# Side-chain changes in a minibinder against peptide deformylase 2

The target is peptide deformylase 2 from Pseudomonadota: MIRNILKMGDERLLRIAPPVPAEMFGSSELETLIADMFETMHSVGGVGLAAPQIGIDLQLVIFGFERSERYPQAEAVPQTILLNPLITPLHPGVEEGWEGCLSVPGLRGMVDRYQSIRYEGFDPDGQPIERIAHGFHARVVQHECDHLIGRLYPSRITDFSKFGFMDVMFPDMDPNADE

The starting design was a 76-residue minibinder: MSEGFILYKKMLEEDFDTDELYEQYSWALPYRKRFLEFAKEKKNPDPELIEYAEEIIKEIEEVLKELDEKRKKEKQ

The site centers on target strands carrying nonpolar residues (L86, F122, P128), polar T88 and charged R118 and E120, bordered by loops and helices. All structures were modelled, and each verdict on binding came from computation rather than experiment.

Each variant was compared with the baseline, the best design up to that point. The first baseline, the starting design, could not be placed reliably on the target.

## Y25N

Binder Y25, in helix 2, had no assignable contacts. Replacing it with the smaller asparagine was predicted to be neutral. The placement stayed uncertain, and the change was dropped.

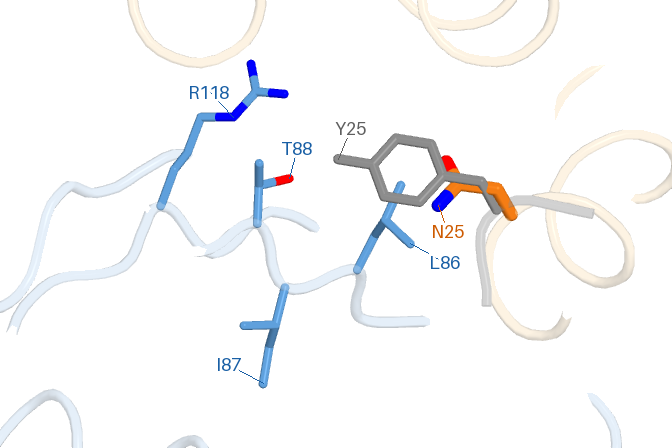
Y25N near target L86, I87, T88 and R118, with the old side chain gray, the new one orange and target residues blue. Only one of the repeated predictions is pictured each time, with dashes for its possible hydrogen bonds; some don't hold up in repeat predictions, and the text doesn't count them.

## Y8R

Arginine replaced Y8, a helix 1 residue with no known partners. The predicted effect was negligible, so the baseline stood. R8 lay against target T88, hydrogen-bonded to it and formed a salt bridge with target E120. It also approached target R118, whose like charge may have offset those gains.

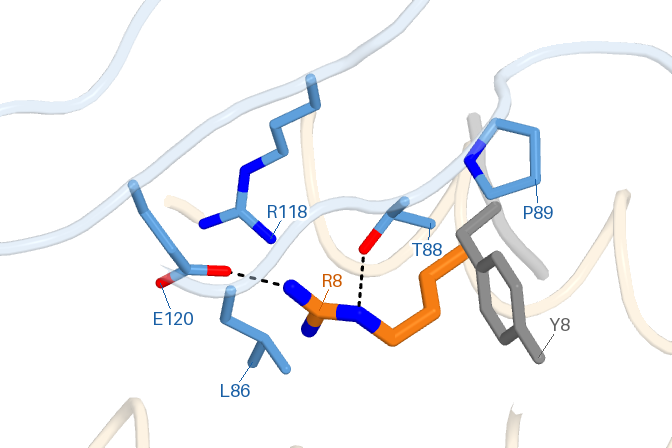
Y8R with target L86, T88, P89, R118 and E120.

## E14H and F16S

Two loop residues without established contacts became histidine and serine. This variant was expected to be a weaker binder. Its position remained unresolved, leaving the cause unknown.

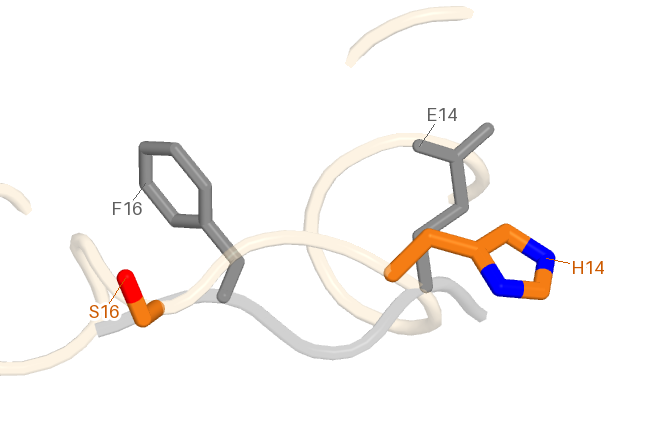
E14H and F16S, with the old binder overlaid on the new pose and no target residue close enough to draw.

## R32L

Leucine removed the charge of R32 in helix 2, whose partners were undefined. The predicted effect was negative. No trustworthy interface emerged to explain why.

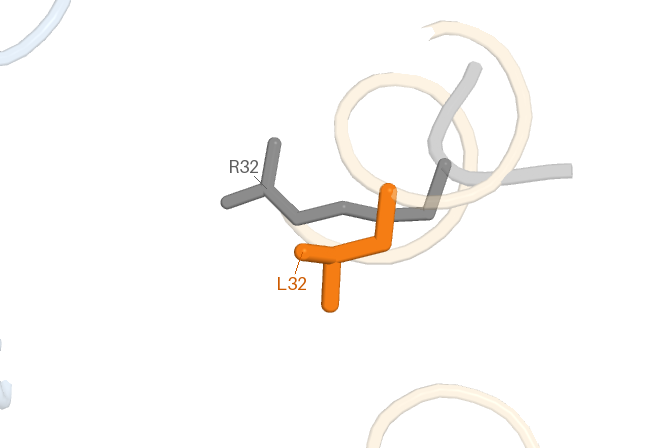
R32L, with the old binder overlaid on the new pose and no target residue within drawing range.

## L7M

L7, in helix 1 and without assigned contacts, became the similarly nonpolar methionine. Predicted binding was essentially unchanged. Docking was still ambiguous, and leucine stayed.

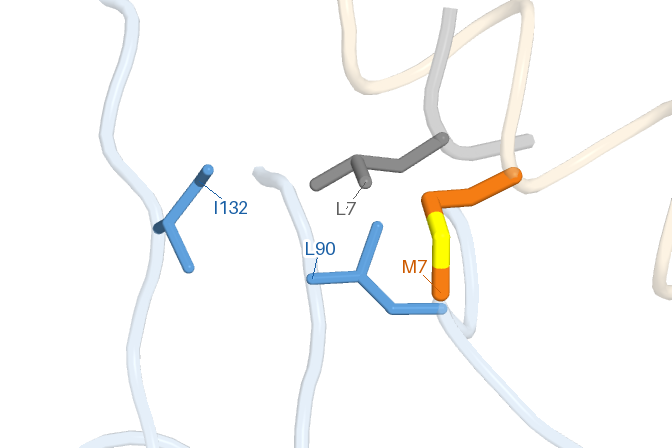
L7M with target L90 and I132.

## Y31M and R32N

These helix 2 neighbors, neither with known partners, became methionine and asparagine. Together the changes were predicted to be deleterious. No dependable model resulted, and their effects could not be separated.

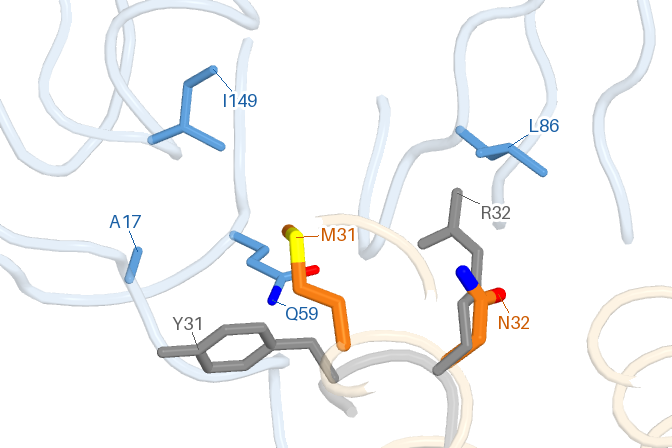
Y31M and R32N near target A17, Q59, L86 and I149, with the old binder overlaid on the new pose.

## L49Q

A polar glutamine replaced L49 in helix 3, which had no defined contacts. A weaker binder was expected. Lost hydrophobic surface might have mattered, but the placement was too doubtful to tell.

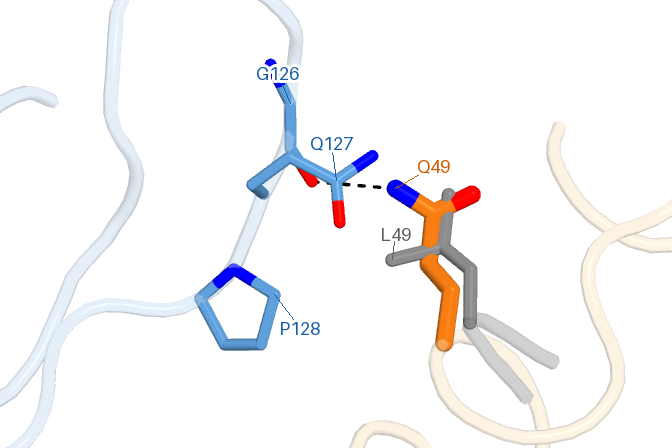
L49Q with target G126, Q127 and P128.

## Y8N and R32N

Asparagine replaced both Y8 and R32, whose baseline contacts were unknown. The predicted effect was negative. The binder again found no convincing position, and the starting design remained the baseline.

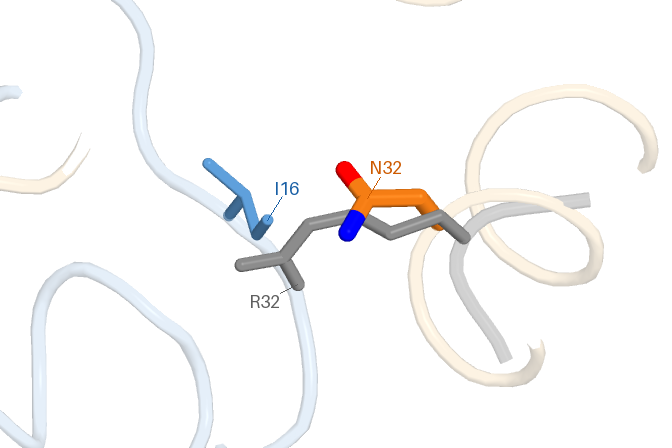
R32N near target I16, with the old binder overlaid on the new pose.

## E14Y and Y31I

Loop residue E14 became aromatic, while Y31 in helix 2 became a compact isoleucine; neither had established partners. The pair was predicted to be strongly beneficial and became the baseline.

The binder now had a well-defined position. Y14 rested against target H91 and P92, and I31 against target P19 and N84. Both plausibly supplied nonpolar surface suited to these proline-containing loops, though neither can be credited alone.

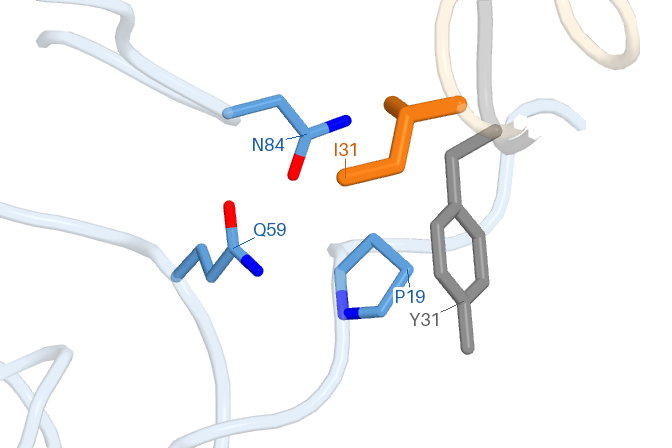
Y31I with target P19, Q59 and N84.

## M11V and W27V

In helix 1, M11 grazed target P89 and L90; in helix 2, W27 lay against target I16 and I149. Shortening both to valine was expected to give a weaker binder, and the pair was discarded. V11 kept only a faint touch, V27 had no lasting partner, and binder F35 lost target F25. Reduced packing was a likely cause.

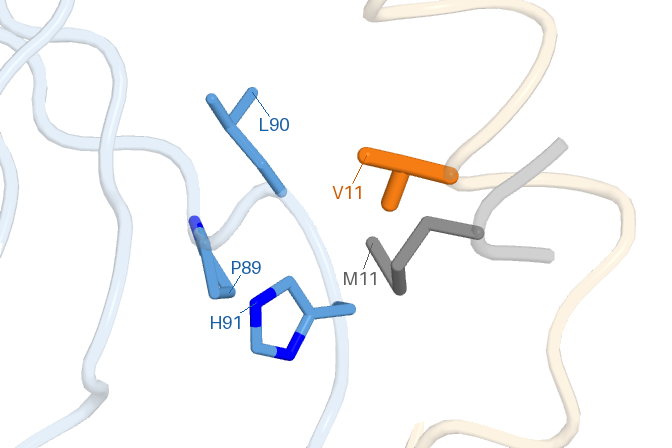
M11V with target P89, L90 and H91.

## G4A and R32F

G4, in helix 1, just brushed target R118. Binder R32 hydrogen-bonded to the backbone of target N84, formed a salt bridge with target E120 and leaned on target F122. With alanine and phenylalanine in their places, the predicted effect was strongly negative.

The binder no longer docked reliably. Phenylalanine cannot reproduce arginine's polar bonds, but alanine may also have crowded the interface.

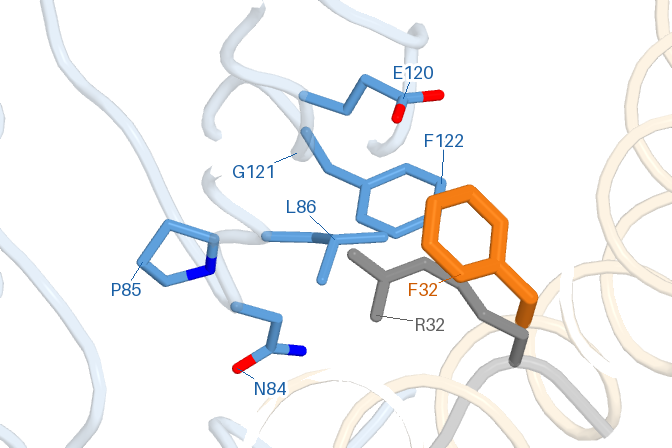
R32F with target N84, P85, L86, E120, G121 and F122.

## M11V

Here valine alone replaced M11, which skimmed target P89 and L90. The change was predicted to be deleterious and was not kept. V11 made no persistent contact, suggesting that this position needed methionine's reach; valine also suits helices less well.

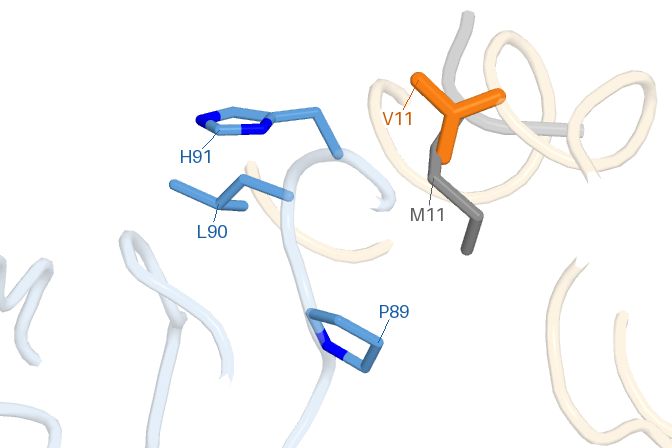
M11V on its own, with target P89, L90 and H91.

## W27R

W27, which contacted target I16 and I149, became arginine. This variant was expected to be a stronger binder and took over as the baseline.

R27 retained target I16 but not I149, while binder M11 gained target H91. Arginine's aliphatic stem may have preserved useful packing while letting the binder settle differently. No new salt bridge appeared at R27 to explain the gain.

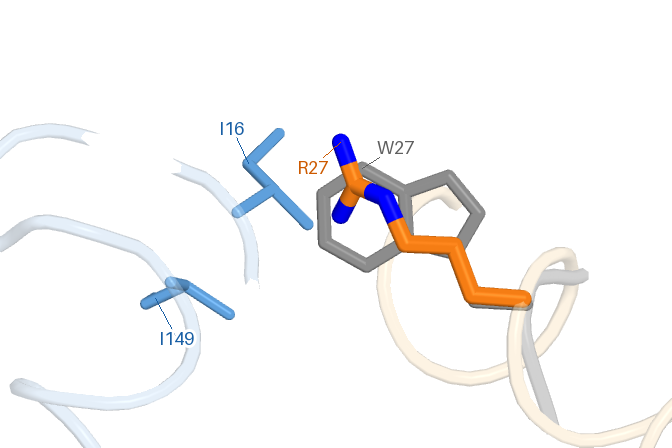
W27R with target I16 and I149.

## A28L and F38I

In helix 2, A28 sat against target L86, and F38 against target A22 and E23. Enlarging the first to leucine and trimming the second to isoleucine was predicted to be highly deleterious. The placement became unreliable, and the pair was rejected. Crowding at 28, lost aromatic surface at 38, or both could have been responsible.

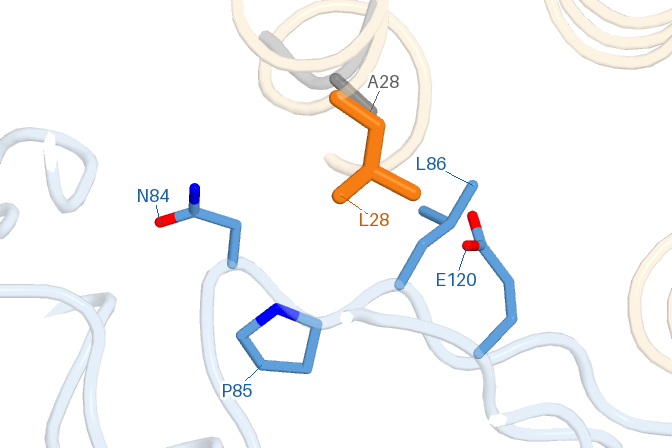
A28L near target N84, P85, L86 and E120, with the variant overlaid on the earlier design's pose.

## Y8N and L49W

Y8, which rested on target T88, became asparagine, and L49, which met target P128, became tryptophan. A much weaker binder was expected, so neither change was retained.

N8 traded its packing for a hydrogen bond to target R118, and W49 contacted target F122 as well as P128. Binder M11 shifted from target H91 to T88, F35 gained target A22, and F38 lost target E23. The new contacts apparently failed to compensate for a disturbed fit.

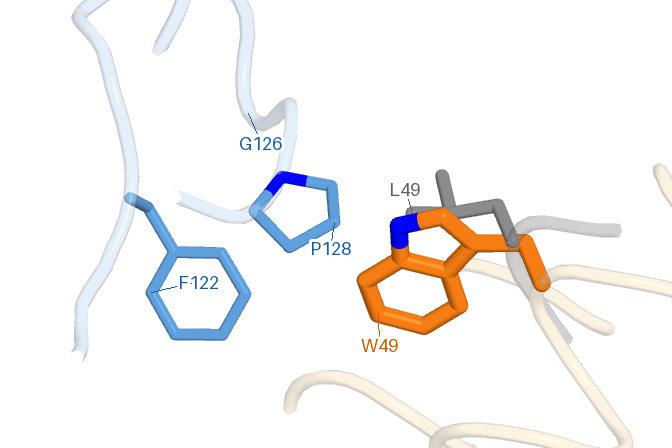
L49W with target F122, G126 and P128.

## G4E

Glutamate replaced G4, which lightly touched target R118 and E130. The predicted effect was large and negative, and glycine stayed. E4 formed a salt bridge with target R118, but the binder adopted a different pose. Perhaps the original arrangement left no room for a side chain, which would also fit the variant containing G4A.

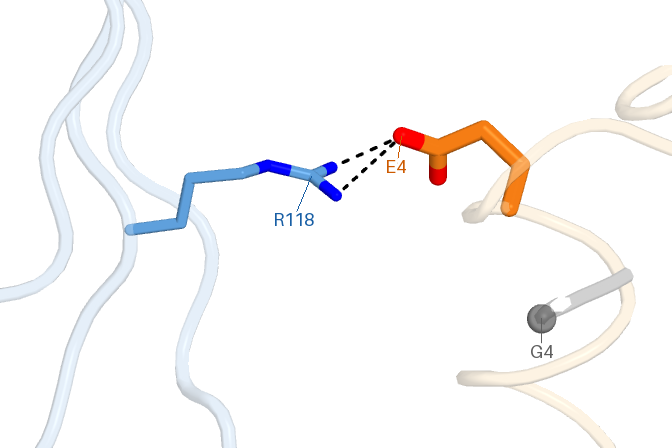
G4E with target R118, the old binder overlaid on the new pose.

## Y8F

Phenylalanine removed only the hydroxyl of Y8, which lay against target T88. The change was predicted to be beneficial and was kept. F8 preserved that contact, and binder M11 gained target Y114. Shedding a polar group may have allowed a closer fit while retaining the ring that both Y8N variants lacked.

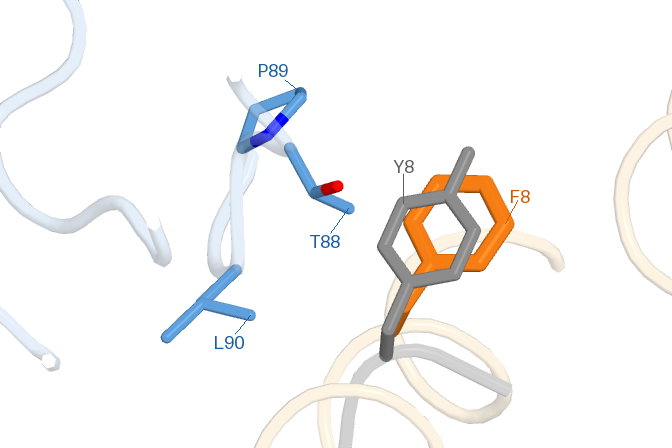
Y8F with target T88, P89 and L90.

## The final design

The best design overall carried Y8F, E14Y, W27R and Y31I: MSEGFILFKKMLEYDFDTDELYEQYSRALPIRKRFLEFAKEKKNPDPELIEYAEEIIKEIEEVLKELDEKRKKEKQ

Its interface was modelled with confidence, and it was expected to be a far stronger binder than the start.

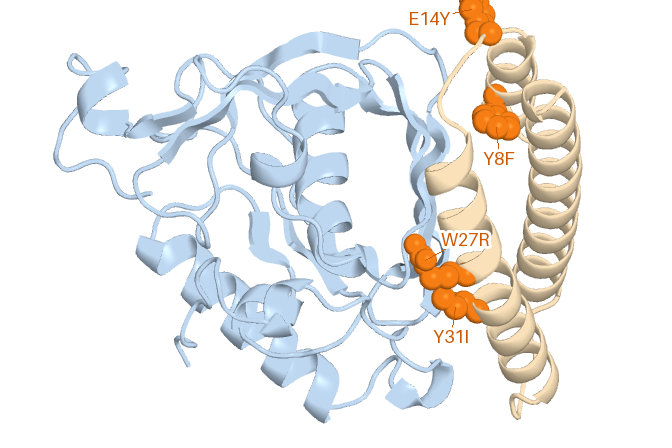
The final complex, with the target pale blue, the binder pale orange and side chains differing from the start as orange spheres.

## What this target wants from a binder

The predictions favored broad nonpolar coverage: phenylalanine at binder position 8 against target T88, and a long methionine at 11 against target P89 through P92 and Y114. Tyrosine at 14 and isoleucine at 31, supported only as a pair, covered target P92 and P19. At 27, arginine was preferred to tryptophan beside target I16.

The modelled interface also relied on binder Y25, A28 and I60 around target L86, F35 against target F25 and F122, F38 against target A22 and E23, and L49 and Y52 on target P128. Charges were matched, with binder R32 pairing with target E120, E59 with target R118, and E20 with target R156, although E20 also lay near target D146. Most of these binder residues were never varied alone in a well-defined complex.

The predictions argued against replacing R32, since every variant lacking it fared worse, and against valine at 11, glutamine at 49 or glutamate at 4. Added bulk at 28 or 49 and asparagine at 8 were suspect, but tested only in combinations. A new salt bridge did not guarantee stronger predicted binding, as Y8R and G4E showed.